The binder covered a mostly helical surface of KmtR, an HTH-type transcriptional regulator from an unclassified Streptomyces. Leucines and alanines made up much of this patch, with charged side chains scattered around them.

Target sequence: MFALLADSTRLHLLWLLAQEEADVGTLSELCAASRTGVSQHLAKLRLAGLVDTRREGRHVVYRLTDGHLRRLVIEALSHADHRVTGAAAHD

Starting binder, a 64-residue minibinder with two helices: MSALEEILKPLIPKAKEYLEYVKEELKKKGDDDDEDAEKLEFKKEFLEEFIKDLEKILEAEKSS

The two are predicted to dock like this:
């Protein structure tokens, strides 16, 4: 499932941040995307008030703070996960 | 239908709904230039770009 999101770094980032806060290095690694690209997306999210940051030692940790965006991402992922795993379920 | 289509199909309408909500909130703010109004404007721009991106990906999935 995560590999299928490689065509949309924005969607992949939102998916990861909806689940757990993370720094740029972790997000870049998990998205299989450049740190520059991830940083650019995060900057846009921060300008929009969709994420905030806090310092944790030497790292800046990003957190998805917008409740509406977080909810819609989680619902879409939950729906797709049910379809992928639930496709084996009988009716 | 691919797993990506399964994610995008419900996500796009929800994102559009949120965009409409943001547009409504901006109308209530009028020409206010406070920090909340600026963030709402950037949020609107983000959602517009995000929806465009998702629609392009969905169309590519359907066409492939």
């Amino acid at each position: 499932m995560f590999a299928l999101l490689a065509d949309s770094t924005r969607l992949h980032l939102l998916w990861l941040l909806a689940q757990e806060e993370a720094d740029v290095g972790t997000l870049s690694e998990l998205c299989a995307a450049s740190r520059t690209g991830v940083s650019q997306h995060l900057a846009k999210l921060r300008l929009a008030g969709l994420v905030d940051t806090r310092r944790e030692g030497r790292h800046v940790v990003y957190r998805l703070t917008d409740g509406h965006l977080r909810r819609l991402v989680i619902e879409a992922l939950s729906h797709a996960d049910h379809r992928v795993t639930g496709a084996a379920a009988h009716d | 239908m691919s797993a990506l289509e399964e994610i995008l199909k419900p996500l796009i309408p929800k994102a559009k709904e949120y965009l409409e909500y943001v547009k409504e909130e901006l109308k209530k703010k009028g020409d206010d230039d406070d920090e909340d109004a600026e963030k709402l404007e950037f949020k609107k721009e983000f959602l517009e770009e995000f929806i465009k991106d998702l629609e392009k990906i969905l169309e590519a999935e359907k066409s492939s």

All structures and outcomes here came from modelling, and none was checked in the lab. Each variant was compared with the parent, meaning the best design up to that point. Residues belong to the binder unless marked as the target's.

## L4→M + I57→L

L4, on helix 1, only grazed target L5, and I57, on helix 2, only grazed target D7. Together the edits were predicted to stabilize the complex, and this variant became the parent. M4 packed against target L4 and L5, and L57 against target D7 and S8. The longer methionine and differently branched leucine probably reached the surface more easily.

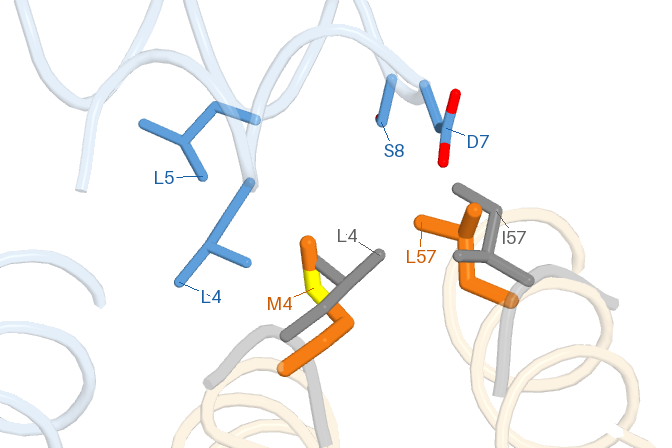
L4→M + I57→L near target L4, L5, D7 and S8, with old side chains gray, new ones orange and target residues blue. In every panel, a dashed line is a polar contact in that particular model; a bond that most other predictions lack is treated as absent in the text.

## Y18→G + F42→M

Y18 hydrogen-bonded to target D66 and lay against target H68, L69 and L72, while F42 rested on target L47 and A48. Predicted affinity was far lower, and the variant was dropped. No reliable binding arrangement emerged. Each helix had given up an aromatic contact, and glycine may also have loosened helix 1.

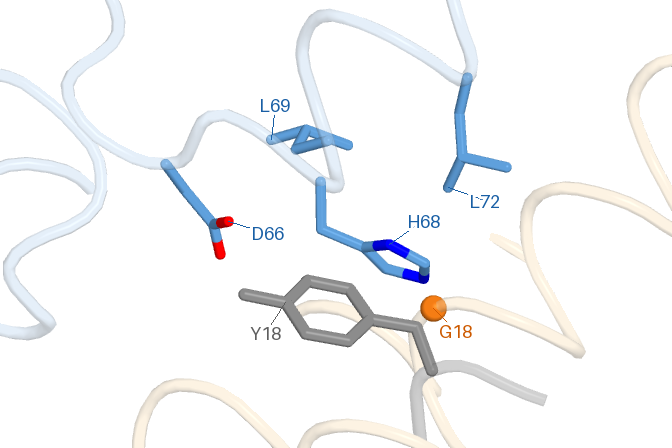
Y18→G beside target D66, H68, L69 and L72.

## M4→F + I7→W

M4 sat on target L4 and L5, and I7 on target L77 and A80. The larger residues were predicted to be damaging, so the parent stayed. F4 met target M1 instead, and W7 lay along target E75, A76 and H79. The rings may have been too bulky for the original niches.

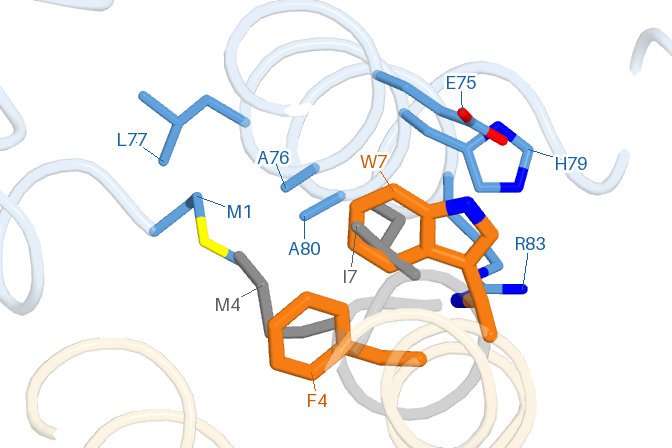
M4→F + I7→W near target M1, A76, H79 and A80, with the old binder overlaid on the new pose.

## E6→K + L54→F

E6 formed a salt bridge with target R83 and also touched target A80, whereas L54 just brushed target L11. This pair was predicted to destabilize the complex and was not kept. K6 found no lasting partner. F54 did pack on target L11, but F50 lost its contact there. Placing a positive charge near an arginine was a plausible cost, as was competition between the rings.

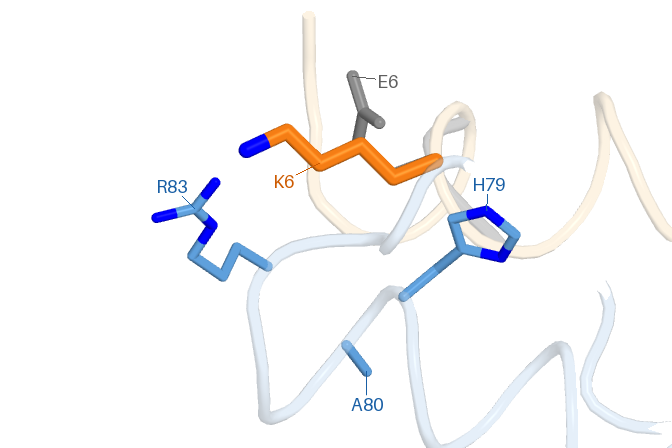
E6→K near target H79, A80 and R83.

## I7→V + K43→G

I7 contacted target L77 and A80. On helix 2, K43 lay across target L50 and paired with target D66. The variant was predicted to be severely damaging and was discarded. Its placement on the target was too uncertain to read contacts from. Glycine necessarily removed the salt bridge, and valine shortened a hydrophobic contact, so either could have contributed.

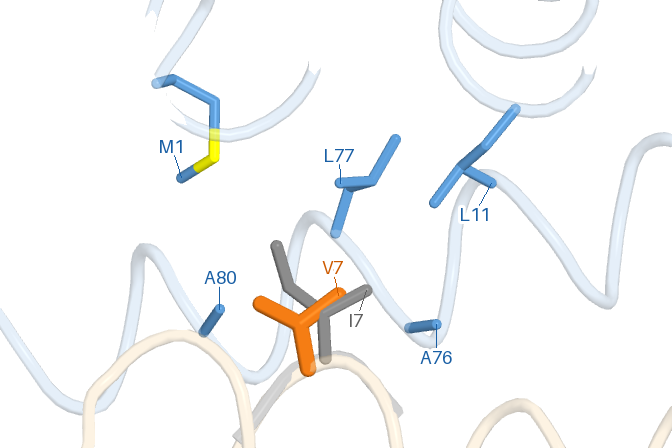
I7→V near target A76, L77 and A80, with the variant overlaid on the parent's pose.

## I7→T + L11→F

These helix 1 neighbours covered adjoining spots, I7 on target L77 and A80, and L11 on target L72 and A76. Predicted affinity fell, leaving the parent in place. T7 packed only on target A76, F11 added target V73, and E6 lost its salt bridge to target R83. A small polar residue probably suited this greasy stretch poorly, though the new ring could also have nudged the helix.

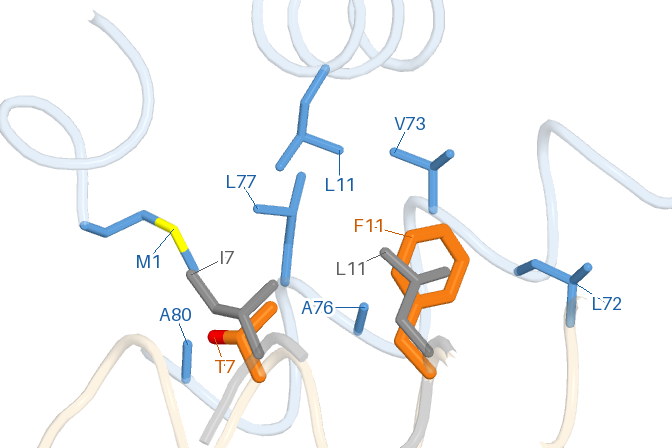
I7→T + L11→F against target L72, V73, A76, L77 and A80.

## F42→L + F46→L

F42 covered target L47 and A48, and F46 reached target R10, L14, L45 and L50. The double leucine was predicted to destabilize the complex and was set aside. L42 kept the same partners, but L46 gave up target R10 and L14 while picking up target K44. The distant bridge from E6 to target R83 also went, suggesting that the smaller side chains let the binder settle differently.

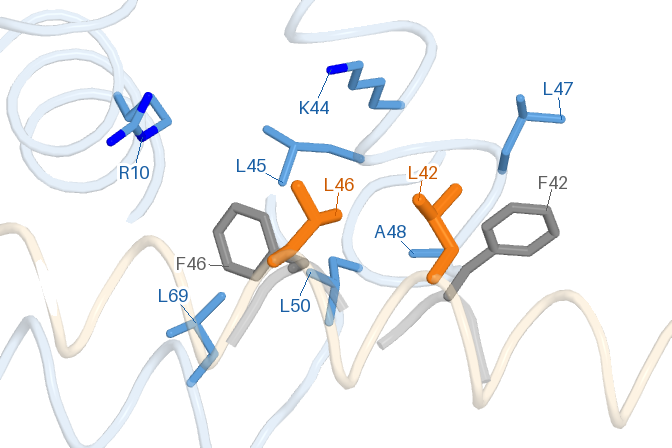
F42→L + F46→L among target R10, K44, L45, L47, A48 and L50.

## F50→L + L57→T

F50 packed on target L11 and L14, and L57 on target D7 and S8. Predicted affinity was lower, and neither edit was retained. L50 touched target R10 and L14 but no longer target L11, while T57 made no consistent contact. Thinner packing along this end of helix 2 was the likely cause, despite a new contact between I7 and target W15.

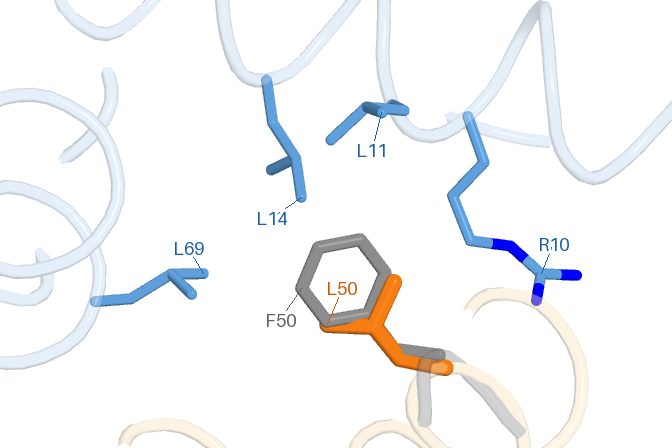
F50→L near target R10, L11, L14 and L69.

## K39→L + E49→D

K39 skimmed target L47, A48 and G49, while E49 made salt bridges with target R10 and K44. The edits were predicted to destabilize the complex greatly, so the parent stood. The model could not place this binder with confidence. Aspartate keeps the charge but is shorter and less helix-friendly, so it may have missed those partners. A cost from L39 could not be excluded.

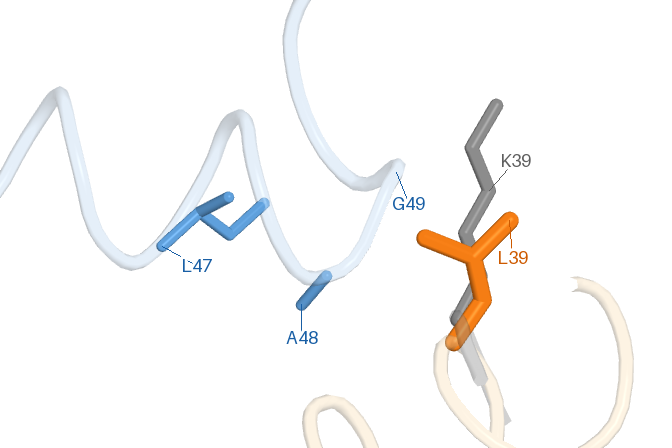
K39→L beside target L47, A48 and G49.

## K14→G + K39→T + F50→L

K14 lay on target L72 and paired with target E75, K39 skimmed the target around A48, and F50 covered target L11 and L14. The trio was predicted to be tolerated, with essentially no change, and was not adopted. G14 hardly reached target L72, T39 packed on target A48, and L50 kept only target L14. The K14 salt bridge seemed dispensable, although gains and losses may have cancelled.

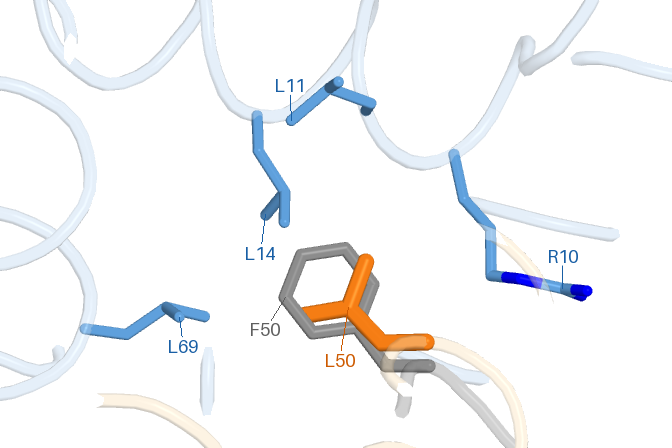
F50→L with target R10, L11, L14 and L69.

## P10→R + K14→G

P10 made only glancing contact with target H79, and K14 still met target L72 and E75. Predicted affinity was higher, and this became the parent. The new R10 packed against target H79, while G14 gave up the salt bridge. Arginine's reach, or the removal of a proline from the helix, probably helped, but neither edit was tried alone.

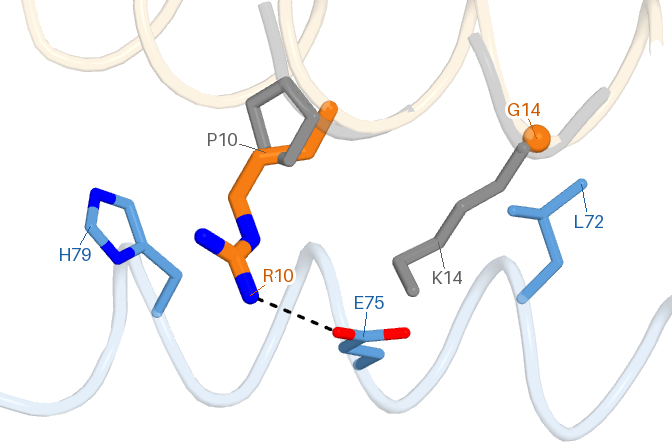
P10→R + K14→G near target L72, E75 and H79.

## K39→R + F50→Y + D53→N

K39 lightly touched target L47 and A48, F50 sat on target L11 and L14, and D53 formed a salt bridge with target R10. The combination was predicted to be highly damaging and went no further. No trustworthy pose was found. Though conservative on paper, the edits neutralized an arginine's partner and added a hydroxyl beside leucines, both plausible penalties.

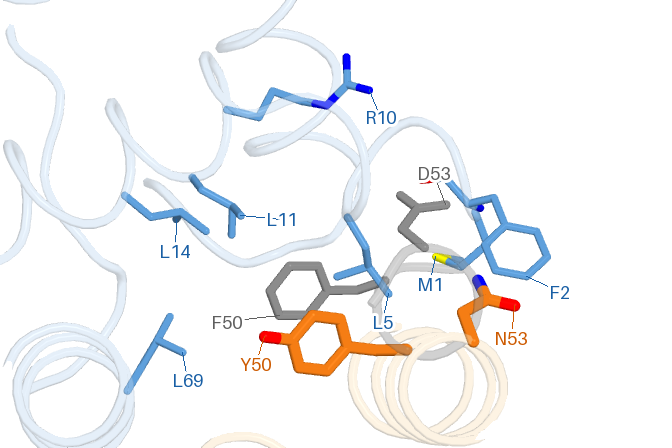
F50→Y + D53→N near target R10, L11 and L14.

## L11→Y + G14→P

L11 nestled against target L11, L72 and A76, and G14 was scarcely in contact with target L72. Predicted affinity dropped steeply, and the parent was kept. The binder shifted, with Y11 on target E75 and A76 and the binder's R10 off target H79. Tyrosine may have been too large and polar for the leucine's spot, and proline may have distorted helix 1.

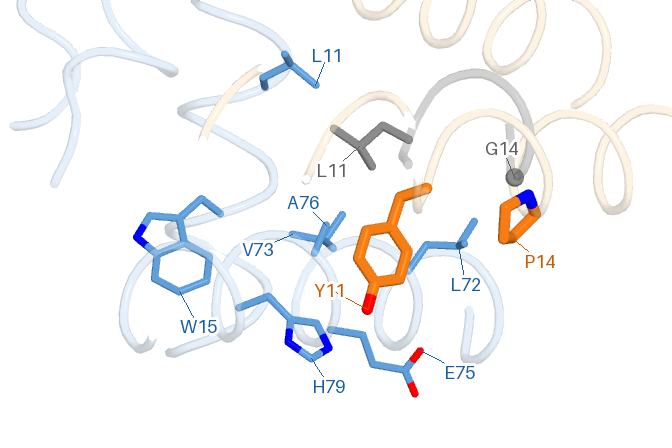
L11→Y + G14→P near target L11, L72, E75, A76 and H79.

## Y18→N + K43→Q

Both old residues engaged target D66, Y18 by a hydrogen bond and K43 by a salt bridge. Y18 also packed on target H68 and L69, and K43 on target L50. The amides were predicted to destabilize the complex severely and were rejected. The binding arrangement was again uncertain. Amides can hydrogen-bond, but these probably could not replace the ring's surface and the lysine's charge.

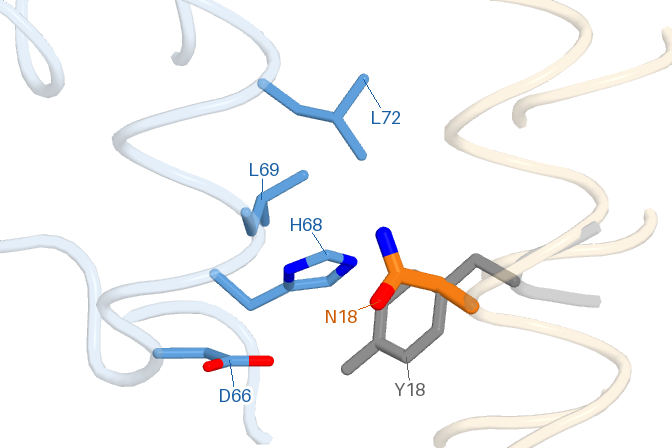
Y18→N with target D66, H68, L69 and L72.

## A15→L + K39→T

A15 was barely within reach of target L72, as was K39 of target L47 and A48. These edits were predicted to be advantageous and were carried forward. L15 lightly touched target L69 and L72, and T39 packed on target A48. K43 also gained target A48, and the binder's R10 gained target A76. Slightly closer packing on both helices may explain the gain.

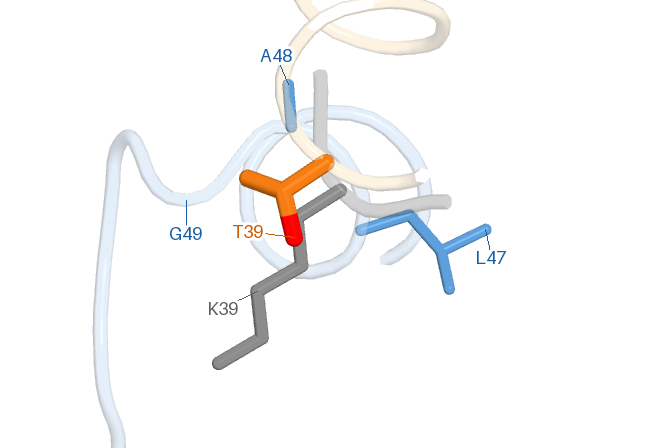
K39→T beside target L47, A48 and G49.

## L11→M + D53→K

L11 rested on target L72 and A76, and D53 paired with target R10. Predicted affinity was much lower, so the parent remained. The variant had no dependable pose. Lysine would turn attraction to the arginine into repulsion, consistent with the poor result for the variant containing D53→N, though methionine may have fitted badly too.

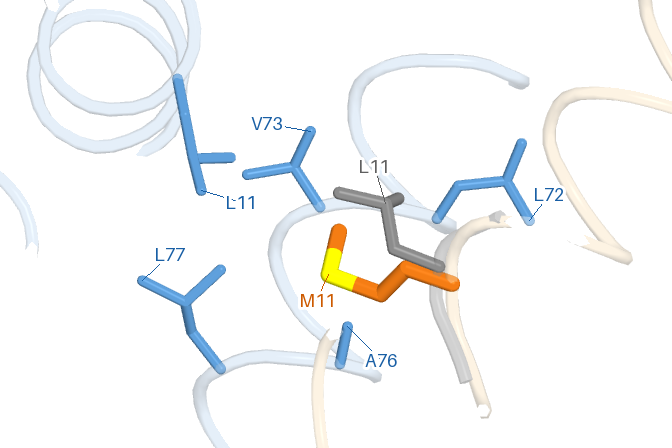
L11→M near target L11, L72, V73 and A76, with the variant overlaid on the parent's pose.

## L8→Y + K9→M + S63→A

None of these residues had a persistent contact with the target. The set was predicted to stabilize the complex, making it the new parent. Y8 just grazed target L11, M9 and A63 stayed clear, and an unfavourable approach between E61 and target D7 disappeared. Relief of that repulsion might have helped, but the contacts explained little.

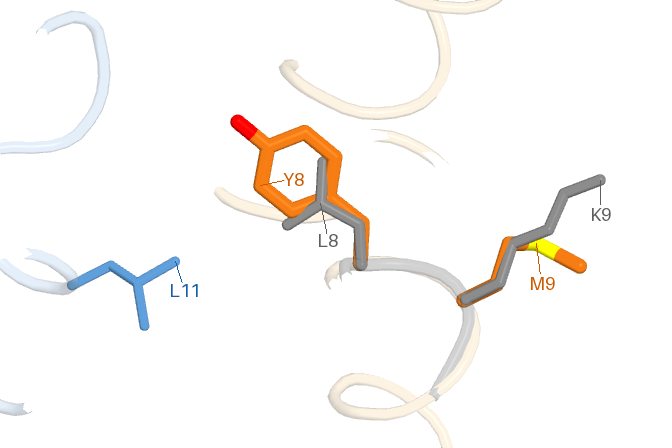
L8→Y + K9→M with target L11.

## M4→L + E55→K

M4 packed on target L4 and L5, while E55 had no regular partner. Predicted affinity was about unchanged, and the parent was retained. The restored leucine touched only target L4, and K55 stayed off the interface. Position 4 therefore seemed to accept either aliphatic residue in this background.

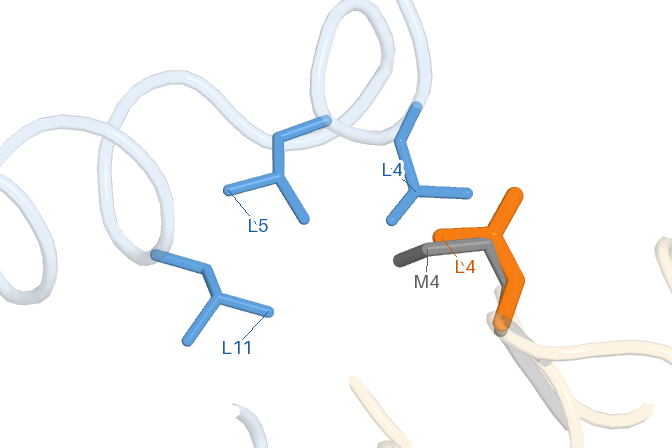
M4→L near target L4, L5 and L11.

## What this target wants

The best design carried L4→M + L8→Y + K9→M + P10→R + K14→G + A15→L + K39→T + I57→L + S63→A. Its predicted affinity was far higher than the starting binder's, and its interface was modelled with confidence.

Final sequence: MSAMEEIYMRLIPGLKEYLEYVKEELKKKGDDDDEDAETLEFKKEFLEEFIKDLEKLLEAEKAS

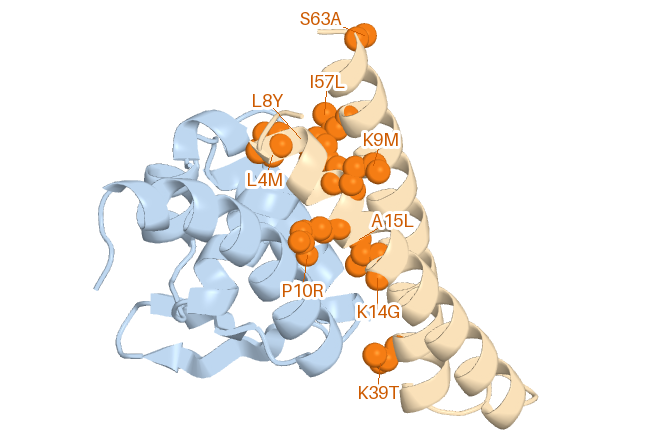
The final complex, with the target pale blue, the binder pale orange and side chains that differ from the start as orange spheres.

Because edits came in groups, the preferences at single positions are inferences. On helix 1, the predictions favored medium-sized aliphatic residues: methionine or leucine at position 4 by target L4, and I7, L11 and L15 along target L72, A76, L77 and A80. They also favored arginine at position 10, which ended up hydrogen-bonded to target H79, and Y18 for both packing and a hydrogen bond to target D66.

On helix 2, they favored keeping F42, F46 and F50 over the target's leucine-rich patch, with a compact T39 against target A48. Around this core, they favored complementary charges: E6 for target R83, K43 for target D66, and E49 and D53 near target R10.

The predictions argued against reversing or removing those charges, putting aromatic rings at positions 4, 7 or 11, and shrinking Y18. Gains came instead from editing residues that had made light contact or none, with the central contacts left in place.